# A nanobody against a Fulvivirga response regulator

Our target is a response regulator from Fulvivirga, or possibly one domain of it.

Target sequence: MTLDVIDKKSLKVVLIDDDDISSFIYRKIIEKSGVRSDHVKTFLKGEDGLNYLSNILSDTEEFPDLILLDINMPVMDGWGFLEAYGEKIWPNLEKRVVLCMLSSSVYQEDIKRAYSFTHVNDYVSKPLTTNTLEKLLAKHFGD

The binder is a nanobody of 112 residues, numbered sequentially along the chain rather than by an antibody scheme.

Starting sequence: EVQLVESGGGLVQAGGSLRLSCVASGISSISFNMAWYRQPPGNERDWVATIVDDLTLYADSVKGRFTVSRDNAKNTLYLQMNSLEPEDTATYYCWDKFRRIWGQGTLVTVSS

In silico complex, binder last:
Amino acid sequence: MTLDVIDKKSLKVVLIDDDDISSFIYRKIIEKSGVRSDHVKTFLKGEDGLNYLSNILSDTEEFPDLILLDINMPVMDGWGFLEAYGEKIWPNLEKRVVLCMLSSSVYQEDIKRAYSFTHVNDYVSKPLTTNTLEKLLAKHFGD
Amino acid sequence: EVQLVESGGGLVQAGGSLRLSCVASGISSISFNMAWYRQPPGNERDWVATIVDDLTLYADSVKGRFTVSRDNAKNTLYLQMNSLEPEDTATYYCWDKFRRIWGQGTLVTVSS
Repeated sequence: MTLDVIDKKSLKVVLIDDDDISSFIYRKIIEKSGVRSDHVKTFLKGEDGLNYLSNILSDTEEFPDLILLDINMPVMDGWGFLEAYGEKIWPNLEKRVVLCMLSSSVYQEDIKRAYSFTHVNDYVSKPLTTNTLEKLLAKHFGD
Repeated sequence: EVQLVESGGGLVQAGGSLRLSCVASGISSISFNMAWYRQPPGNERDWVATIVDDLTLYADSVKGRFTVSRDNAKNTLYLQMNSLEPEDTATYYCWDKFRRIWGQGTLVTVSS
């Protein structure tokens, strides 16, 4: 495990958020921070994100270092995603993956619920901003 | 090799208190994001408490009775357990979310 120096060009990021406008804006913020555009993958549906991650589970180089997961999504919400991820993907992970919840809610029950999962590493209020993203990256991938 | 070692478990009467310790070795400091879980006999591991930076969070079943804390100088995570009840009987594990490692567990038995 290495945490001391961040190489943003090597980071792979998956964003799962059902809002087209938010997804577009957040992708631009992620790219502006130094992450390569071909290293950012976005999904508007939780099940699509989950299927993608399942399909690349054995490819450590392709698997994301950071997953940004919106809580409020139709059909498979972020909670459903967390349960399925924990069952199907998490036990077989071969690299360190930071999973960060994104939420418009400052509601304590949501924060508490998120942190009850072994595989949730952070919880960030929407909107994701350049400043918030830089702090998140420094916290988990910097020194 | 990084290891987490829990201690402080034992037999205690209902209403009593125990303080669990989780000592990290092989690293200079414990992670900023740590948690306590417990596994009652014959059951799955249940979340007890999380500490992330200065934020502490507790399962409803232990809120007000348990306190999680850390001492960075000693590379130690603590769980202070007060007003213990028989349903608190379990093996308690510390969890390092950053490094994805579990401790070995320490057994707490609360007798009526």

The target's site centers on a helix bearing Ile111, Lys112, Tyr115 and Ser116, and on the following loop from Phe117 to Asn121. It is flanked by the stretch from Trp90 to Arg96, and by Lys139 and His140 near the chain's end.

Every structure and binding change here comes from a computer model judging predicted interfaces, not from measurement. Each candidate carries one or more swaps in the nanobody and is compared with the baseline, the best design so far.

## Around the target's Thr118 and Tyr115

We begin in CDR3 with Trp95Asn, and computed binding goes down. The tryptophan lies against the target's Trp90 and Thr118 and hydrogen-bonds to the Thr118 backbone. With asparagine, the model cannot place the nanobody reliably. Presumably a small amide cannot replace that broad ring, so we keep tryptophan.

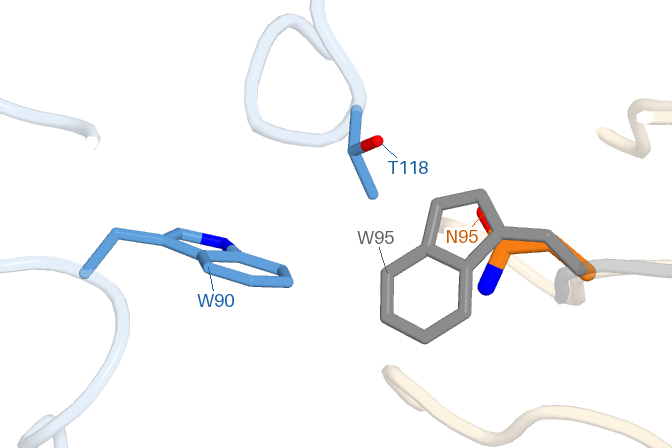
Trp95Asn beside the target's Trp90 and Thr118, with the old side chain gray, the new one orange and target residues blue. In every panel, a dashed line is a polar contact in that particular model; the text counts only contacts that most of the models share.

Thr56Ile, in CDR2, is superior by the score. Neither side chain holds a steady contact with the target, so the contacts do not explain the gain. Ile56 enters the baseline.

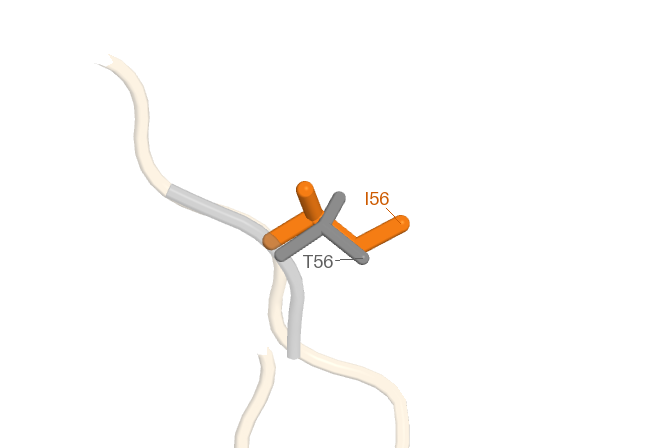
Thr56Ile, with no target residue close enough to draw.

With Asn33Gly, in CDR1, computed binding is about level. The asparagine's hydrogen bond to the backbone of the target's Asn121 disappears. Nearby, the binder's Leu55 comes to touch the target's Tyr115, while the binder's Lys97 loses its bond to that tyrosine's backbone. The asparagine's bond seems dispensable, but the baseline stays.

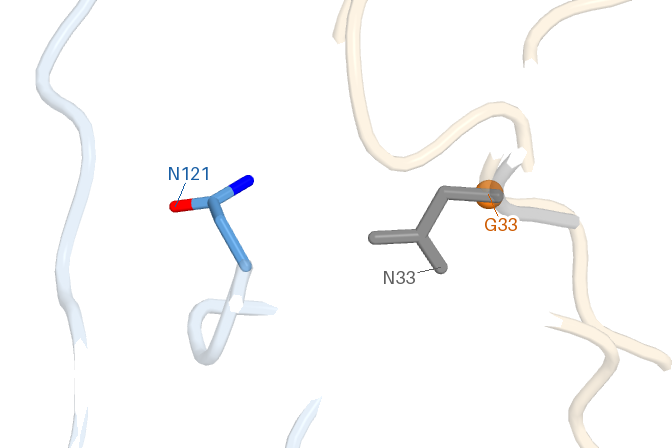
Asn33Gly next to the target's Asn121.

Back in CDR2, Val52Asp sends computed binding sharply up. Valine only rests against the target's Tyr115. Aspartate keeps that contact, hydrogen-bonds to the tyrosine and forms a salt bridge with the target's Lys139. The binder's Leu55 also meets Tyr115, while its Thr50 loses a bond to the Tyr115 backbone.

Notice that the new carboxylate sits near the target's Asp122, a like charge. Its polar partners apparently more than pay for that, and Asp52 is carried forward.

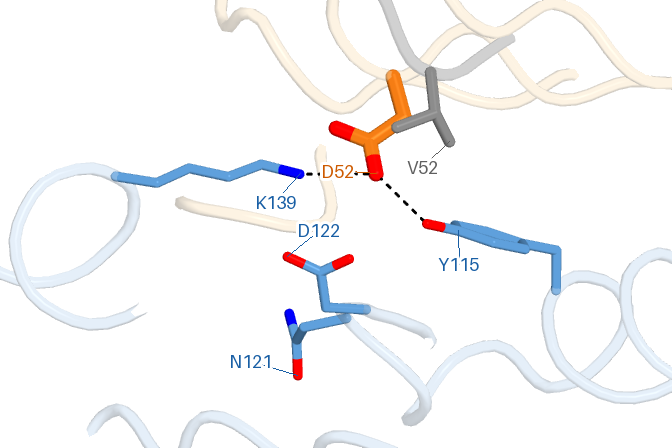
Val52Asp among the target's Tyr115, Asn121, Asp122 and Lys139.

The CDR3 candidate Lys97Arg is inferior by the score. Lysine hydrogen-bonds to the backbone of the target's Tyr115, Phe117 and Val120, and arginine keeps these partners and adds Thr118. An extra bond is therefore no guarantee. Perhaps the compact ammonium tip fits this cluster of carbonyls better than a wide guanidinium does. Lysine stays.

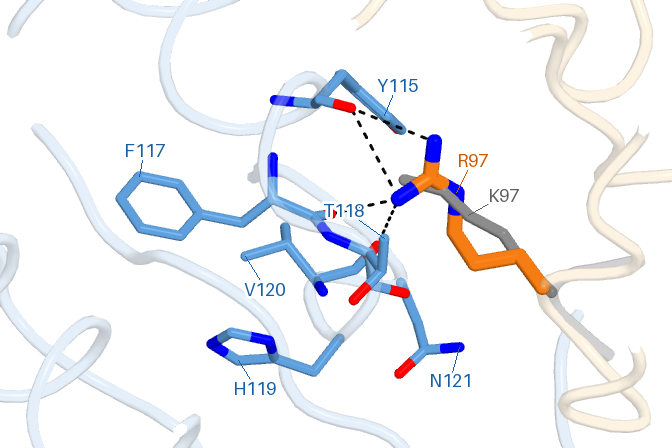
Lys97Arg beside the target's Tyr115, Phe117, Thr118 and Val120.

## The flanks at the target's Arg96 and Lys139

Further along CDR3, Arg99Leu leaves computed binding essentially unchanged. Neither residue engages the target steadily, although the binder's Arg100 gains a contact with the target's Leu93. The charge at 99 seems to matter little, and the swap is dropped.

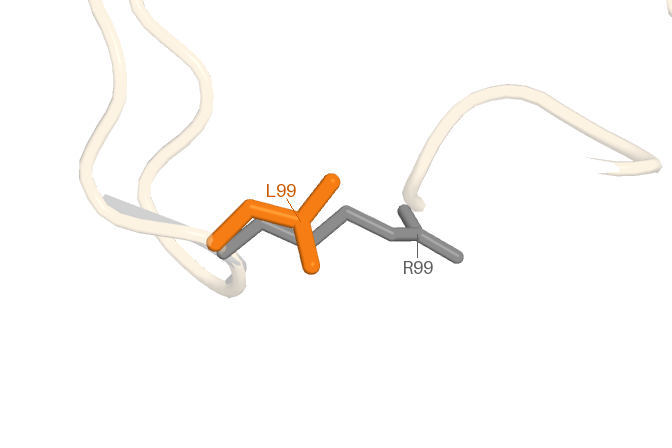
Arg99Leu, with no target residue within drawing range.

Next, Asn33Ile comes together with Asp52Val, and the candidate is far inferior by the score. Ile33 trades a backbone hydrogen bond for close contact with the target's Tyr115 and Asn121. Val52 still touches Tyr115 but gives up the hydrogen bond and the Lys139 salt bridge.

Elsewhere in the binder, Leu55 leaves Tyr115, Thr50 regains its backbone bond and Phe98 touches the target's His140. Losing the aspartate is the likely cost, given its earlier effect alone, so this says little about Ile33. Neither swap is kept.

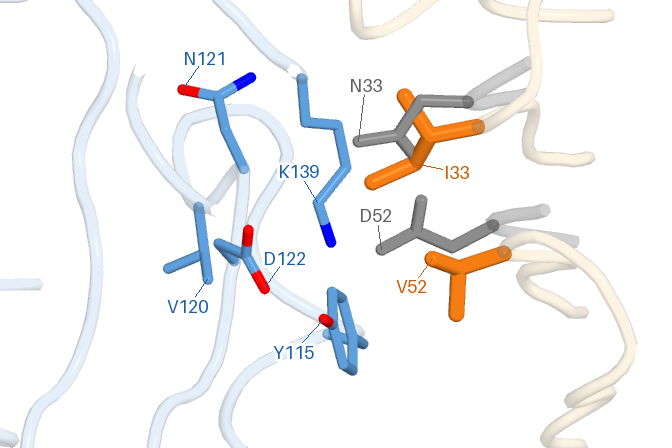
Asn33Ile and Asp52Val near the target's Tyr115, Asn121, Asp122 and Lys139.

Phe32Leu, in CDR1, scores about the same as the baseline. The ring leans on the target's Lys139 and His140, whereas leucine finds no lasting partner. These contacts appear to contribute little, though phenylalanine remains.

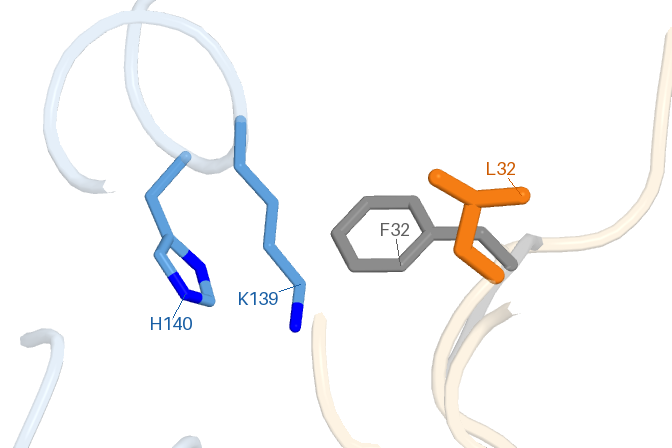
Phe32Leu by the target's Lys139 and His140.

Computed binding goes up with the CDR3 swap Phe98Arg. Phenylalanine simply lies along the target's Arg96. Arginine keeps that contact and bonds to Arg96 through its own backbone. It also hydrogen-bonds to the backbone of the target's His140 and forms a salt bridge with the target's Asp143, while the binder's Thr50 recovers its bond to Tyr115.

Reaching these polar partners plausibly outweighs the positive charge of Arg96 next door. Arg98 joins the baseline.

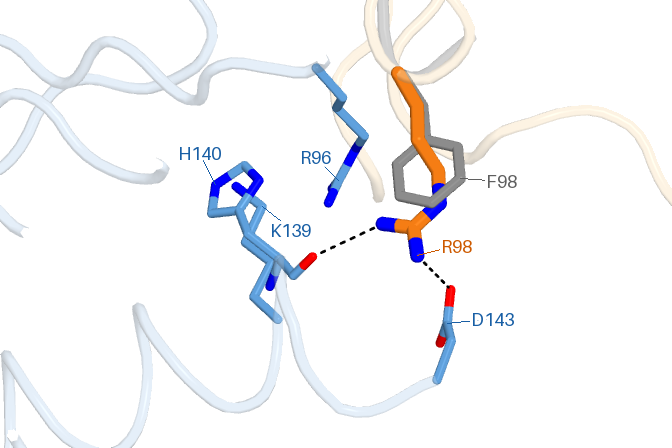
Phe98Arg with the target's Arg96, Lys139, His140 and Asp143.

Pairing Phe32Arg in CDR1 with Thr50Ile in CDR2 drives computed binding far down. No trustworthy complex emerges, so we can reason only from the old contacts. Arginine would put a positive charge where the ring meets the target's Lys139 and His140. Isoleucine would remove the hydroxyl from a residue that touches the target's Tyr115 and bonds to its backbone. Either could be responsible, and both are discarded.

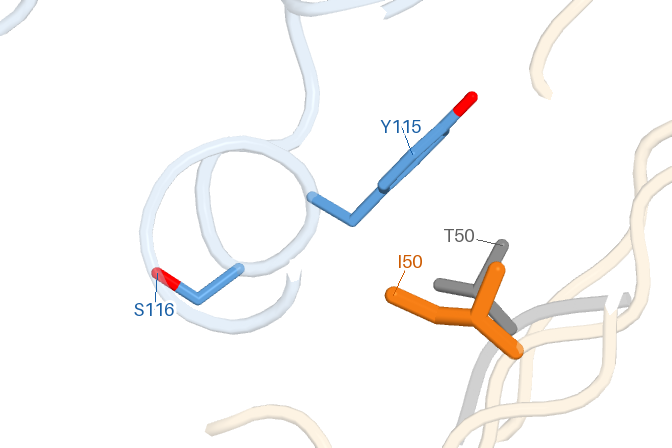
Thr50Ile beside the target's Tyr115 and Ser116.

## Where CDR1 and CDR2 meet the target

Ser29Arg with Asn33Ile, both in CDR1, is superior by the score. Position 29 has no steady target contact before or after. Ile33 again exchanges the bond to the target's Asn121 backbone for a snug fit against Tyr115 and Asn121, this time with Asp52 in place. The binder's Arg100 also picks up a bond to the backbone of the target's Trp90.

A branched hydrocarbon against a tyrosine ring is an attractive explanation, but neither swap is tested alone. Both go into the baseline.

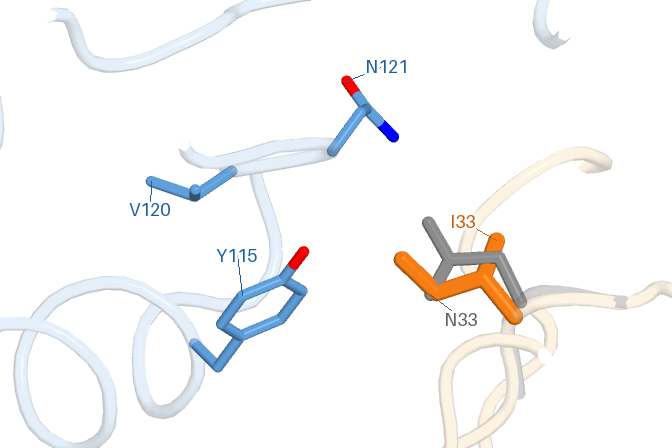
Asn33Ile by the target's Tyr115, Val120 and Asn121.

When Ile30Leu in CDR1 accompanies Asp52Val, computed binding goes down steeply. Neither residue at 30 has a stable hold on the target. Valine again forfeits the hydrogen bond to the target's Tyr115 and the salt bridge to its Lys139, and the binder's Leu55, Arg98 and Arg100 each shed an interaction. The recurring pattern points to position 52, and we keep the baseline.

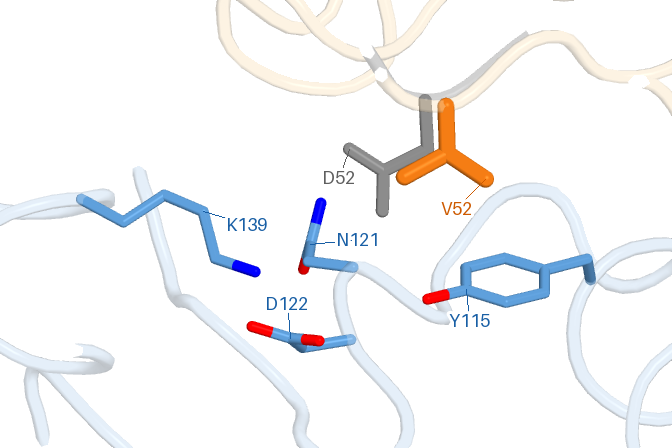
Asp52Val facing the target's Tyr115, Asn121, Asp122 and Lys139.

The CDR2 swap Tyr58Asp makes no clear difference to the score. This position bonds to the target's Lys112 through its own backbone, which aspartate can do just as well. The binder's Arg100 loses its bond to the target's Trp90, with no evident penalty. Tyrosine stays.

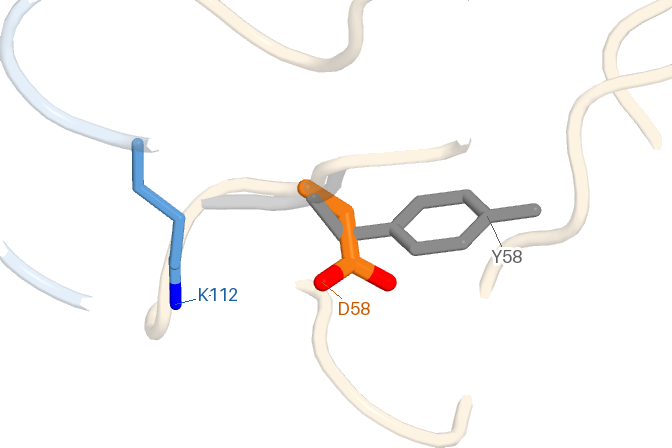
Tyr58Asp next to the target's Lys112.

Ile33Trp is far inferior by the score. Where isoleucine nestles against the target's Tyr115 and Asn121, tryptophan touches Lys139 instead. The binder's Phe32 loses both Lys139 and His140, and its Thr50 loses the bond to the Tyr115 backbone. Since glycine, asparagine and isoleucine are all accommodated here, the indole is probably too bulky. We retain Ile33.

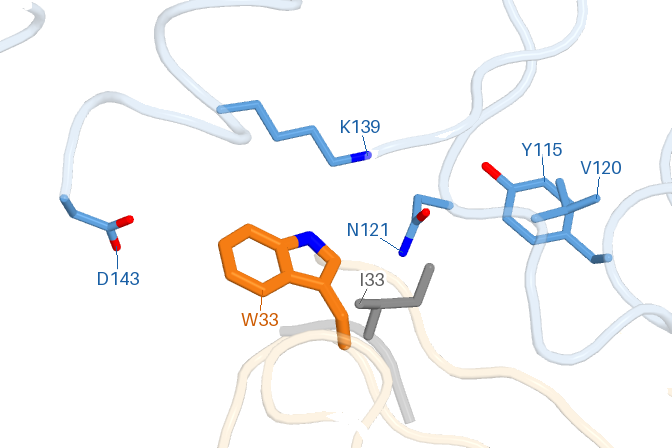
Ile33Trp near the target's Tyr115, Asn121 and Lys139.

## The helix face from the target's Ile111 to Tyr115

Leu57Gln in CDR2, combined with Arg100Asn in CDR3, takes computed binding down by a large margin. The model settles on no dependable arrangement. In the baseline, Leu57 covers the target's Ile111, Lys112 and Tyr115, while Arg100 lies against the target's Trp90 and Leu93 and bonds to their backbones.

Glutamine would bring polarity to a greasy patch, and asparagine probably lacks arginine's reach. We cannot separate the effects, and neither swap survives.

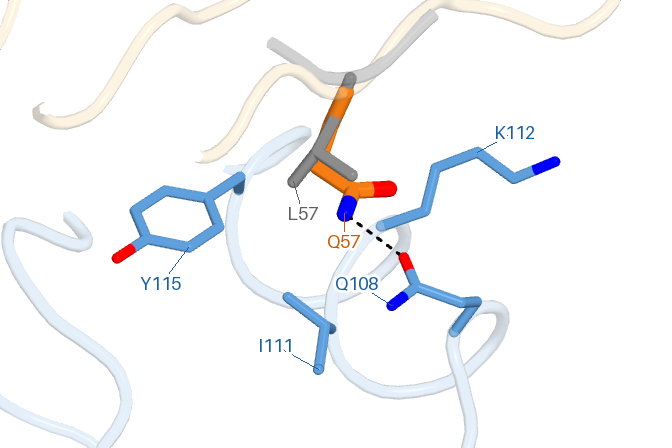
Leu57Gln over the target's Gln108, Ile111, Lys112 and Tyr115.

For the CDR2 pair Leu55Phe and Leu57Pro, computed binding holds roughly steady. Proline keeps the target's Lys112 and Tyr115 but lets go of Ile111, which the larger Phe55 now reaches alongside Tyr115. The binder's Trp47 gains contact with Tyr115 as its Ile33 loses it, and its Arg98 drops the bond to the target's His140.

The helix stays covered by nonpolar groups, which may explain the tie. The leucines remain.

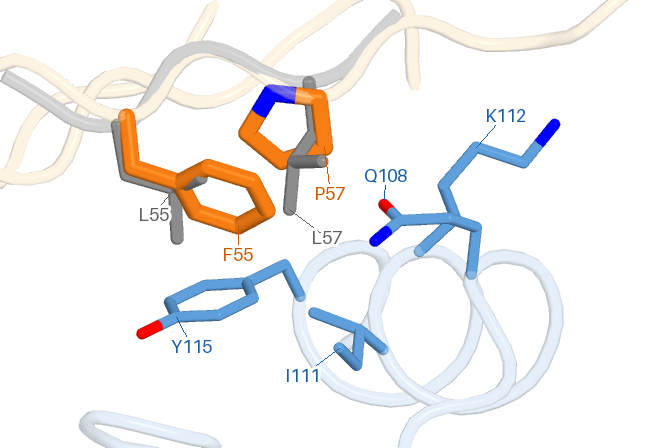
Leu55Phe and Leu57Pro along the target's Ile111, Lys112 and Tyr115.

Asp52Ser with Leu57Phe is inferior by the score. Phenylalanine meets the same target residues as leucine: Ile111, Lys112 and Tyr115. Serine only grazes Tyr115, without the hydrogen bond or the Lys139 salt bridge. The binder's Trp47 replaces its Leu55 among the contacts to Tyr115, and its Arg98 loses contacts with the target's Arg96 and His140.

The missing carboxylate is the likelier cause, though these swaps are not tested separately. The baseline stands.

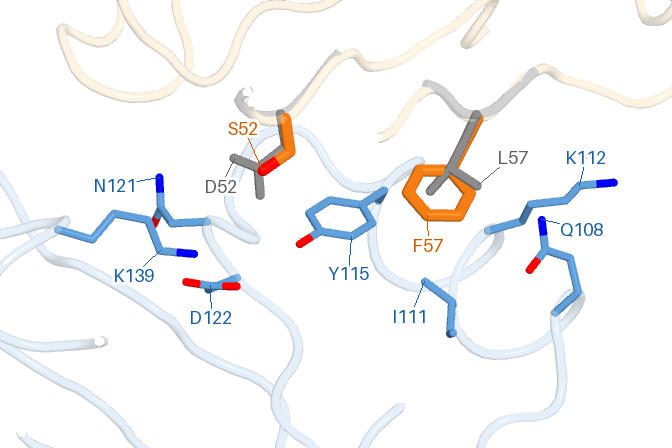
Asp52Ser and Leu57Phe near the target's Ile111, Lys112, Tyr115 and Lys139.

## The interface as a whole

The best design carries Ser29Arg, Asn33Ile, Val52Asp, Thr56Ile and Phe98Arg. Its computed binding is far above that of the start, and its interface is confidently predicted.

Final sequence: EVQLVESGGGLVQAGGSLRLSCVASGISRISFIMAWYRQPPGNERDWVATIDDDLILYADSVKGRFTVSRDNAKNTLYLQMNSLEPEDTATYYCWDKRRRIWGQGTLVTVSS

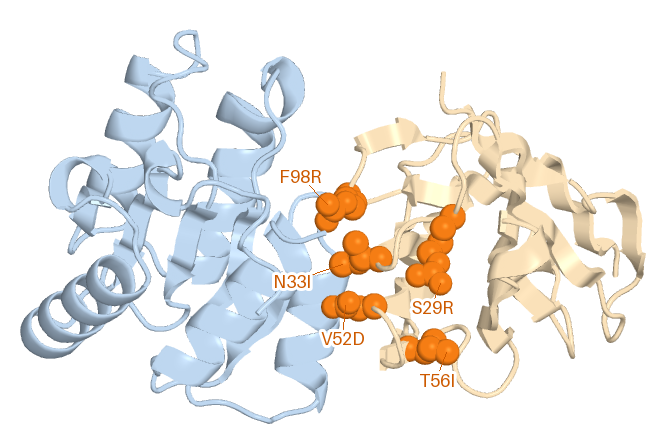
The final complex, with the target pale blue, the binder pale orange and side chains that differ from the start as orange spheres.

So what do the predictions favor? Above all, they favor aspartate at binder position 52, pairing with the target's Tyr115 and Lys139. Around that tyrosine they favor a moderately sized side chain at 33, threonine at 50 and nonpolar cover at 55 and 57, though much of this evidence comes from paired swaps. Arg29 and Ile56 belong to improved candidates, but no direct contact explains them.

In CDR3, they favor tryptophan at 95 against the target's Trp90 and Thr118, and lysine at 97 among the backbone carbonyls. Arginine suits 98, reaching the target's His140 backbone, although its Asp143 salt bridge is not a steady feature of the final model. Arg100 is worth retaining for its hold on the target's Trp90 and Leu93. The binder's framework residues Tyr37, Trp47, Asp60 and Trp102 also meet the target, but remain untested.

The predictions argue against removing the carboxylate at 52, putting tryptophan at 33, shrinking 95 to asparagine or enlarging 97 to arginine. They also disfavor Phe32Arg together with Thr50Ile, and Leu57Gln together with Arg100Asn.